Mutating a nanobody against the HicA toxin

The target is the HicA toxin, an mRNase, from Asinivirinae: MRQYTQRGFIRIVKNNGFQYNRHNGDHAIYVNDKGRHISIPRNLECVIARRLIKENNLVTDIKKKKK

The starting binder is a nanobody, numbered sequentially along its chain: EVQLVESGGGLVQPGGSLRLSCAASGRTSSLFVMAWFRQAPGQEREFVAGIFVANGLLLYADSVRGRFTNSRDNSKNTLYLQMNSLRAEDTAVYYCAATSSVTTGDAGDPSYYAYWGQGTLVTVSS

In silico complex, binder last:
Amino acid sequence: MRQYTQRGFIRIVKNNGFQYNRHNGDHAIYVNDKGRHISIPRNLECVIARRLIKENNLVTDIKKKKK
Amino acid sequence: EVQLVESGGGLVQPGGSLRLSCAASGRTSSLFVMAWFRQAPGQEREFVAGIFVANGLLLYADSVRGRFTNSRDNSKNTLYLQMNSLRAEDTAVYYCAATSSVTTGDAGDPSYYAYWGQGTLVTVSS
Repeated sequence: MRQYTQRGFIRIVKNNGFQYNRHNGDHAIYVNDKGRHISIPRNLECVIARRLIKENNLVTDIKKKKK
Repeated sequence: EVQLVESGGGLVQPGGSLRLSCAASGRTSSLFVMAWFRQAPGQEREFVAGIFVANGLLLYADSVRGRFTNSRDNSKNTLYLQMNSLRAEDTAVYYCAATSSVTTGDAGDPSYYAYWGQGTLVTVSS
């Protein structure tokens, strides 16, 4: 159940153009300039990580994270 | 709870400018996002501009980008919308909205907002 750590997932969302906003309890909140916001739990289960990737169209194979 | 009060609406000629204010009061310390929406007669509410409060990231709808400037005075819990180069299609009731909810979502979705003002009318007419 630890294919994605919170820290590893934070790196993925940052490579997808999200930036840190704040913590809310055990959740790290990331936001982008298109108005999307993602709440990332500290204990990030793989099912939740895959759902967040799908819902937010995150690119997880990040070799070229900038334009 | 949070109360939002808009002001600054009025009648202006095309090409003119107006500055809207939204004063927030109550439990404002946990606000996550504040936004301006607008609604013309017979239309749904449309996202105009917003700000993620904690990090100051600004958001604009494509229809207003370059013409409208969003800003927030943290000391007064007041959100401002400077509207320049106004057009007839900008005529609408402008609403201030806010939420403390940080669940995954989209700041452009009006269903995400728990708090709404009563609106201020902007009329752009010759």

All structures and effects described here are computed by a structural model, and none has been verified by measurement.

The first mutant is S30D, in the binder's CDR1, where S30 forms a backbone hydrogen bond with the target's R22. Predicted binding is essentially unchanged. D30 only grazes R22, while the binder's D106, in CDR3, comes to rest against the target's R36. An aspartate near an arginine might seem a natural salt bridge, but none appears in the model. The starting design remains the baseline, the best design so far, on which each mutant is built and against which it is judged.

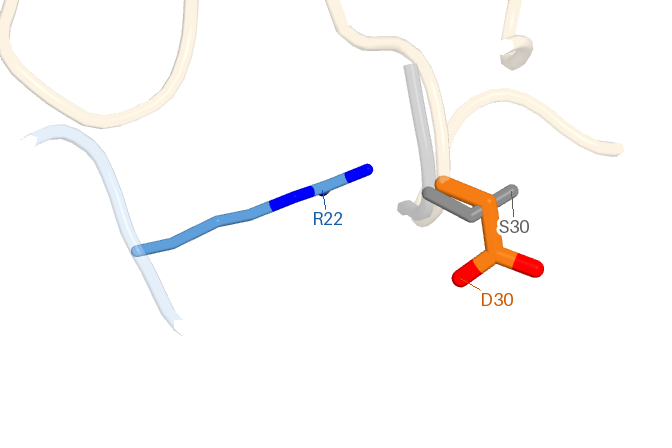
S30D near the target's R22, with the old side chain in gray, the new one in orange and target residues in blue. Only one of the repeated predictions is pictured each time, with dashes for its possible hydrogen bonds; only those that persist from model to model count as bonds in the text.

S30Q+F32M changes the same serine together with a nearby CDR1 residue. The binder's F32 lies against the target's N21, R22, I29, V31 and H37, all of them on strands. The pair is predicted to destabilize the complex. The model cannot place this mutant reliably, so its contacts are unknown. Methionine is hydrophobic but lacks the flat, rigid face of phenylalanine, which is a plausible cause, although the glutamine may also contribute. Neither mutation is kept.

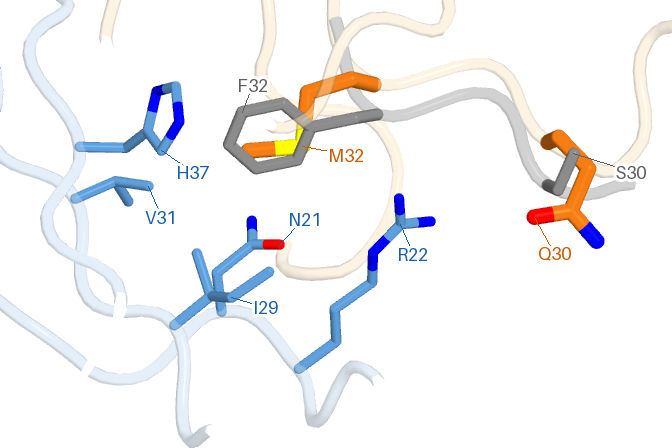
S30Q+F32M, shown with the target's N21, R22, I29, V31 and H37.

F32L alters only the phenylalanine that spans the target's strands from N21 to H37. Predicted affinity decreases sharply, and no trustworthy binding arrangement emerges. Hydrophobic character alone therefore seems insufficient here. A ring can lie against the aliphatic I29 and V31 while also reaching the flat groups of asparagine, arginine and histidine, and the smaller, branched leucine probably cannot cover the same surface. The baseline keeps F32.

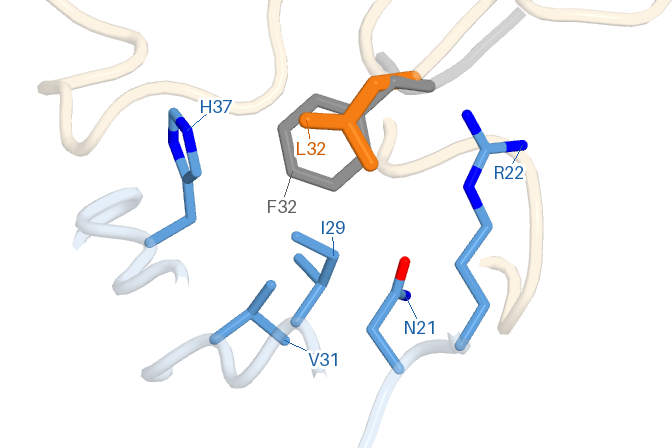
F32L among the target's N21, R22, I29, V31 and H37.

F32N+Y112H replaces two aromatic residues of the binder, F32 in CDR1 and Y112 in CDR3, both of which touch the target's H37. This mutant underperforms badly in silico and is set aside. Its position on the target is too uncertain for contacts to be read. Asparagine would put a small polar amide beside I29 and V31, which seems a poor match, but this pair alone cannot show how much either mutation matters.

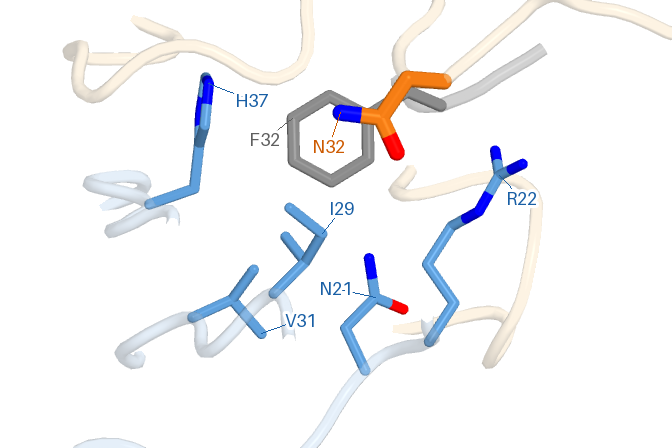
The F32N mutation with the target's N21, R22, I29, V31 and H37.

F32G removes the side chain that covers the target's I29, V31 and their neighbors altogether. The mutation is expected to hurt greatly, and the model again fails to settle on a complex. Glycine would leave the space of the ring empty and could also loosen CDR1. It is not carried forward.

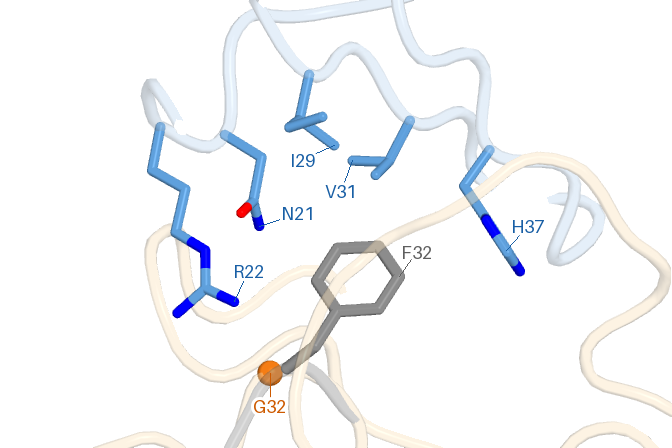
F32G laid onto the earlier design's pose, with the target's N21, R22, I29, V31 and H37.

F32N now appears by itself, so the ring on the target's strands is exchanged while the binder's Y112 stays beside H37. Predicted binding is greatly reduced, with no dependable placement of the binder. The asparagine is thus enough to account for the earlier result with F32N+Y112H, which says little about histidine at 112. Leucine, glycine and asparagine differ widely in chemistry, and their shared outcome suggests that the size and shape of the ring are what count. The baseline is still the starting design.

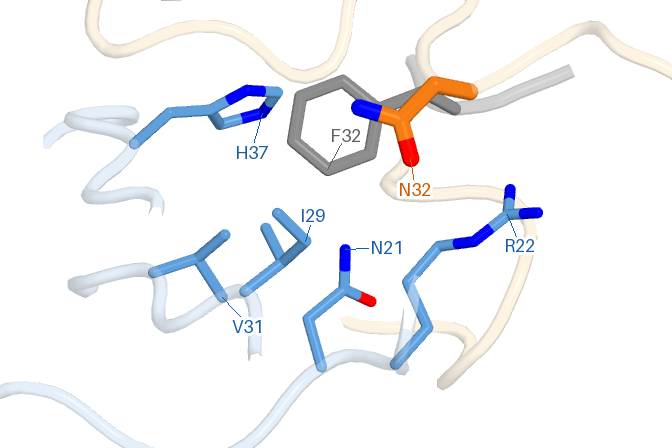
F32N as a single mutation, beside the target's N21, R22, I29, V31 and H37.

L59F moves to CDR2, where the binder's L59 touches the target's D33 and G35, at a short loop and the start of the following strand. Predicted affinity increases substantially. F59 keeps both contacts and adds the target's K34, although the backbone hydrogen bonds from the binder's G105 and D106 to H37 are partly lost. Glycine has no side chain, so G35 exposes a flat stretch of backbone, and the broad ring probably covers this and the adjoining loop better than leucine does. The L59F mutant becomes the baseline.

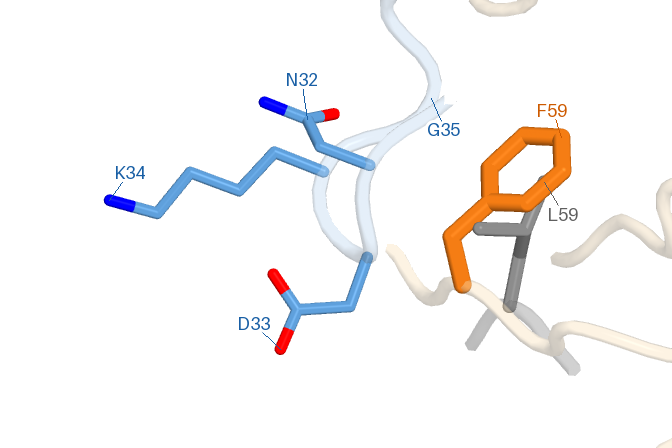
L59F beside the target's N32, D33, K34 and G35.

N55L+L57F changes two more CDR2 residues. The binder's N55 lies against the target's N21 and hydrogen bonds both to it and to the backbone of Y20, while L57 touches the target's Q19, V31, N32 and D33. Predicted binding is reduced. L55 still meets N21, but a leucine side chain cannot make hydrogen bonds, and F57 retains only Q19 and V31. The binder's A54 gains a backbone hydrogen bond to N21, whereas F32 loses touch with that residue. Either the lost polar contacts or the poorer fit at 57 could be responsible, and both mutations are dropped.

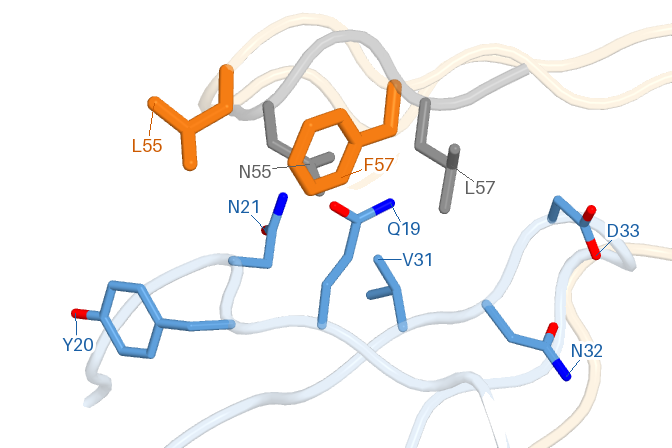
N55L+L57F with the target's Q19, Y20, N21, V31, N32 and D33.

T103G removes a side chain in CDR3, where the binder's T103 makes a backbone hydrogen bond to the target's H37. The mutant performs about as well as the baseline in silico. G103 preserves the bond, as one would expect of a main-chain interaction. The binder's T104, however, loses its contacts with the target's I38 and S39, and F52 loses its contact with H37. These losses carry no clear predicted cost, but with nothing gained the baseline keeps T103.

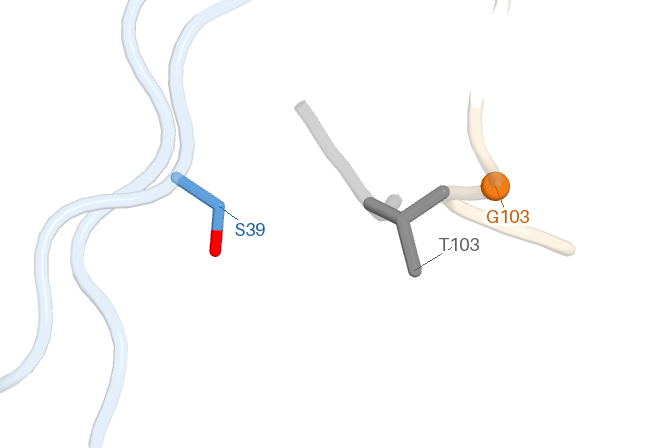
T103G near the target's S39.

G105E adds a charged side chain further along CDR3. The binder's G105 pairs with the target's H37 through a hydrogen bond between their backbones. The mutation is predicted to destabilize the complex. E105 makes only slight contact with H37, and the disturbance spreads: the binder's F32, F52 and V102 lose their contacts with the target's N21, H37 and N24, respectively. Glycine probably lets the loop approach the strand closely, in a way that a side chain obstructs. G105 stays.

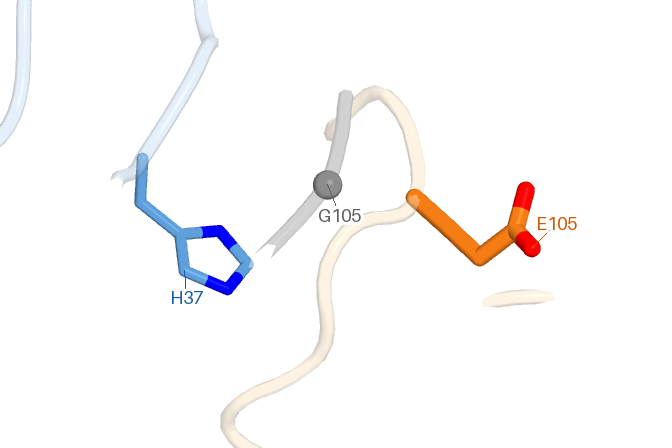
G105E next to the target's H37.

G105T+D106Y replaces that backbone-bonded glycine along with the binder's D106, which in this baseline only brushes the target's K34 through H37. Predicted binding is about the same. Like glutamate, T105 gives up the backbone bond, and the same contacts of the binder's F32, F52 and V102 disappear. Y106, meanwhile, lies against the target's G35 and R36. A gain at 106 may be offsetting a loss at 105, though the pair does not separate them. The baseline does not change.

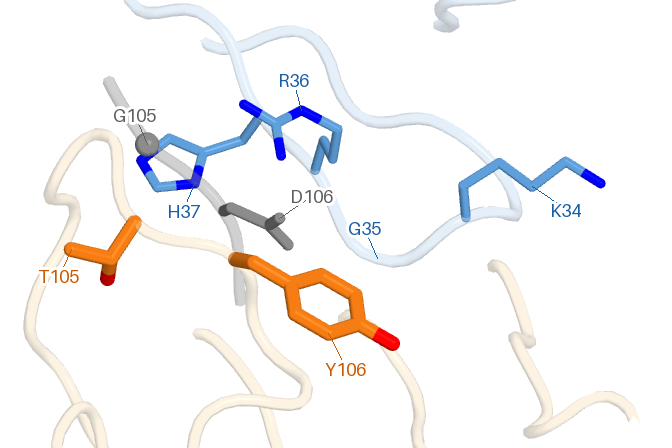
G105T+D106Y with the target's K34, G35, R36 and H37.

L58V shortens a CDR2 residue of the binder that has only a glancing contact with the target's D33. It is expected neither to help nor to hurt. V58 is just as marginal to the interface. Although it sits between L57 and F59, which both engage the target, neighboring side chains in an extended segment tend to point in opposite directions, and this one probably faces away. L58 is retained.

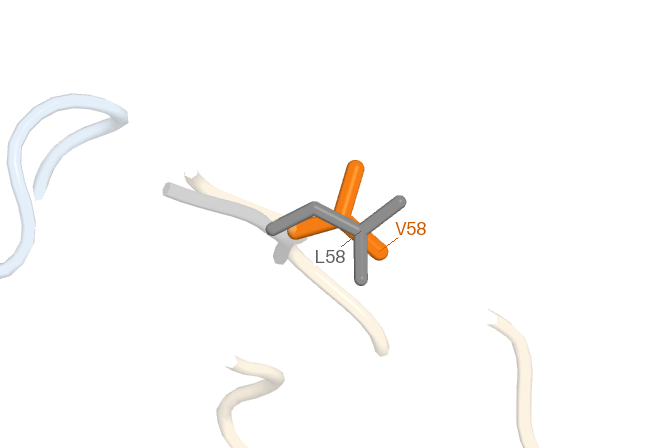
L58V, with no target residue close enough to be drawn.

L57Y+F59L alters the residues on either side. The binder's L57 touches the target's Q19, V31, N32 and D33, and F59 covers D33, K34 and G35. Predicted affinity falls steeply, and the model offers no credible complex. Returning to leucine at 59 undoes a large predicted gain, which likely explains part of the fall. Tyrosine may also be too bulky for 57, in keeping with the contacts that phenylalanine lost there, but its effect is not isolated. The pair is discarded.

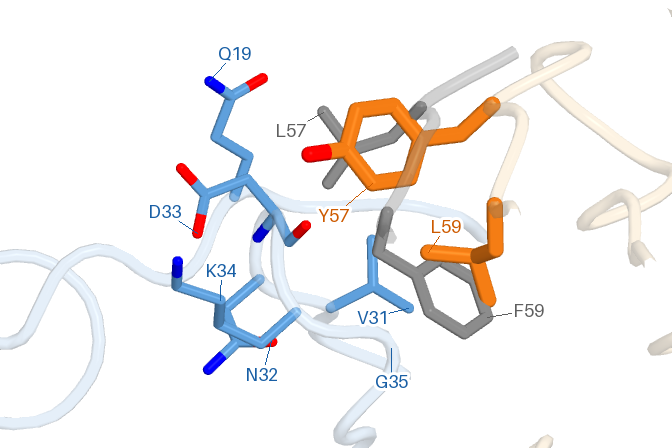
L57Y+F59L with the target's Q19, V31, N32, D33, K34 and G35.

F32I+G108A combines a change to the CDR1 ring that spans the target's strands with one in CDR3, where the binder's G108 lightly touches the target's G35. Together they are expected to hurt severely, and the binder's placement becomes unreliable. Isoleucine, like leucine, is hydrophobic without being flat, so the other results at 32 make it the likelier cause. The effect of the alanine is unknown, and neither mutation is adopted.

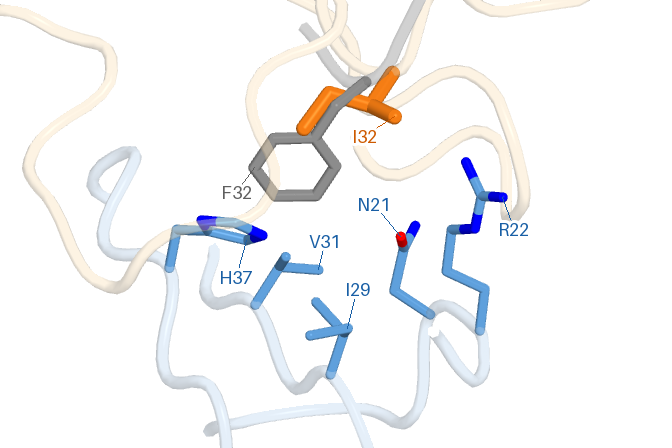
The F32I mutation with the target's N21, R22, I29, V31 and H37.

N55S+F59L shortens the binder's asparagine that hydrogen bonds to the target's Y20 and N21, and exchanges the ring over D33, K34 and G35. The mutant falls far behind the baseline in silico, with no well-defined complex to inspect. Serine can form hydrogen bonds but may be too short to reach the partners of N55. Because the ring at 59 is lost as well, its share of the damage cannot be assigned. N55 and F59 both remain.

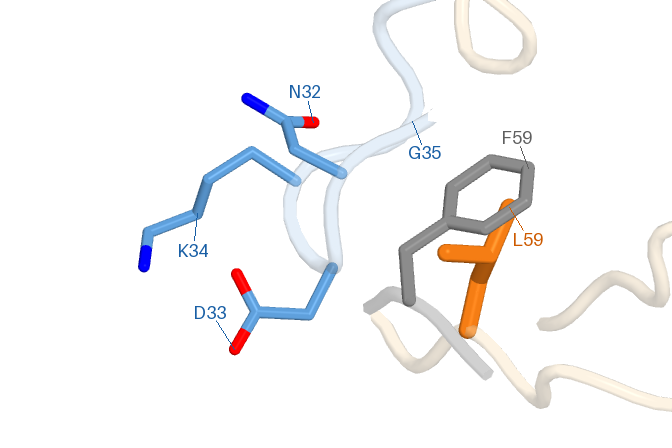
The F59L mutation beside the target's N32, D33, K34 and G35.

A54G removes a methyl group from CDR2, where the binder's A54 rests against the target's N21. Predicted binding is improved. G54 itself only skims N21 and R22, but in CDR1 the binder's S30 regains its backbone hydrogen bond to R22 and L31 forms one too. The extra room or flexibility of glycine may let the neighboring loop settle closer to the target, so that giving up a small contact permits better ones nearby. A54G joins L59F in the baseline.

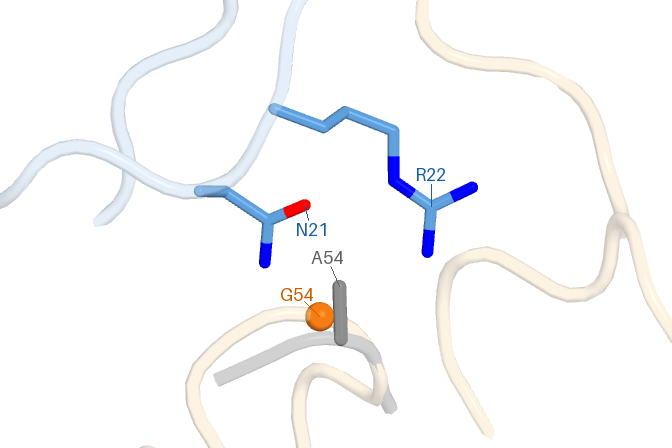
A54G beside the target's N21 and R22.

G105T is now made alone, at the binder glycine whose backbone hydrogen bonds to the target's H37. Predicted affinity decreases. T105 is left with only a faint contact to H37, and the binder's S30, F52 and T104 lose their interactions with the target's R22, H37 and I38, respectively. Both threonine and glutamate break the backbone pairing, which points to a lack of room for a side chain. The result also supports the idea that Y106 compensated in G105T+D106Y, although the baseline was different then. The glycine is kept.

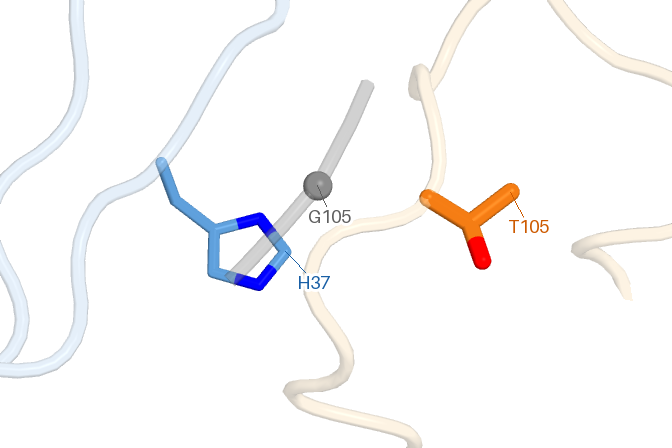
G105T next to the target's H37.

D106Y+Y112H changes two CDR3 residues of the binder. In the current baseline D106 touches the target's R36, while Y112 lies against H37 and hydrogen bonds to it. The pair is predicted to stabilize the complex. Y106 covers G35 as well as R36, and H112 preserves both kinds of contact with H37. A tyrosine ring can lie along exposed backbone and an arginine side chain, which may be worth more than the charge of aspartate. The added contact points to 106, but neither mutation is tested alone, so the gain belongs to the pair. Both are carried forward.

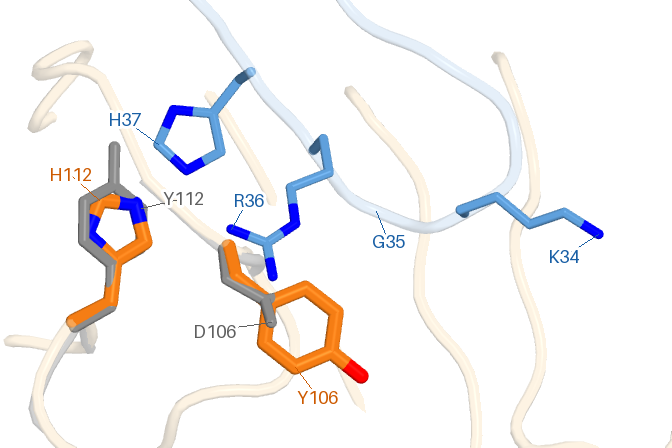
D106Y+Y112H with the target's K34, G35, R36 and H37.

The best design overall carries A54G+L59F+D106Y+Y112H. It has a confidently modelled interface and far outperforms the starting nanobody in silico.

Its sequence is: EVQLVESGGGLVQPGGSLRLSCAASGRTSSLFVMAWFRQAPGQEREFVAGIFVGNGLLFYADSVRGRFTNSRDNSKNTLYLQMNSLRAEDTAVYYCAATSSVTTGYAGDPSHYAYWGQGTLVTVSS

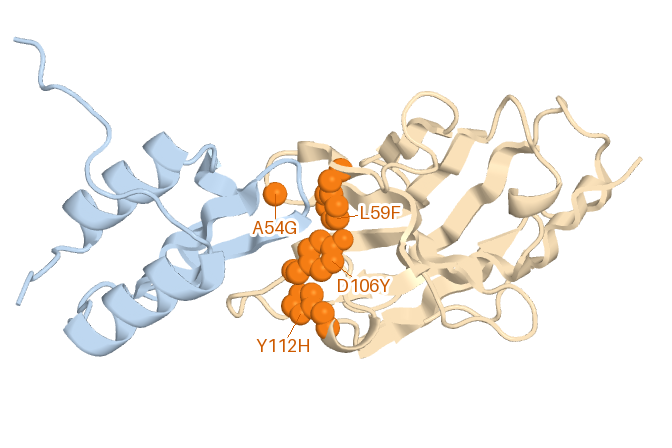
The whole final complex, with the target in pale blue, the binder in pale orange and the side chains that differ from the start as orange spheres.

For this target, the predictions favor flat aromatic side chains laid across the strands and the adjoining loop. The binder's F32 covers the target's N21, R22, I29, V31 and H37, and every mutant that replaces it has lower predicted binding. Phenylalanine at 59, over the target's D33, K34 and G35, gives the largest predicted gain. Tyrosine at 106, against G35 and R36, is favored in combination with histidine at 112, where a ring able to hydrogen bond meets H37. The binder's F52, V102, T104 and A107 also line the interface, but they are never varied, so their preferences are unknown.

The predictions also favor room for close backbone contacts: glycine at binder position 105 to pair with the target's H37, and glycine at 54, which appears to help CDR1 reach R22. The polar N55 and aliphatic L57 are best retained, although the evidence comes only from double mutants. Binder positions 30, 58 and 103 tolerate the single changes tried, without predicted benefit. The changes to avoid are a non-aromatic residue at 32, a return to leucine at 59 and an added side chain at 105.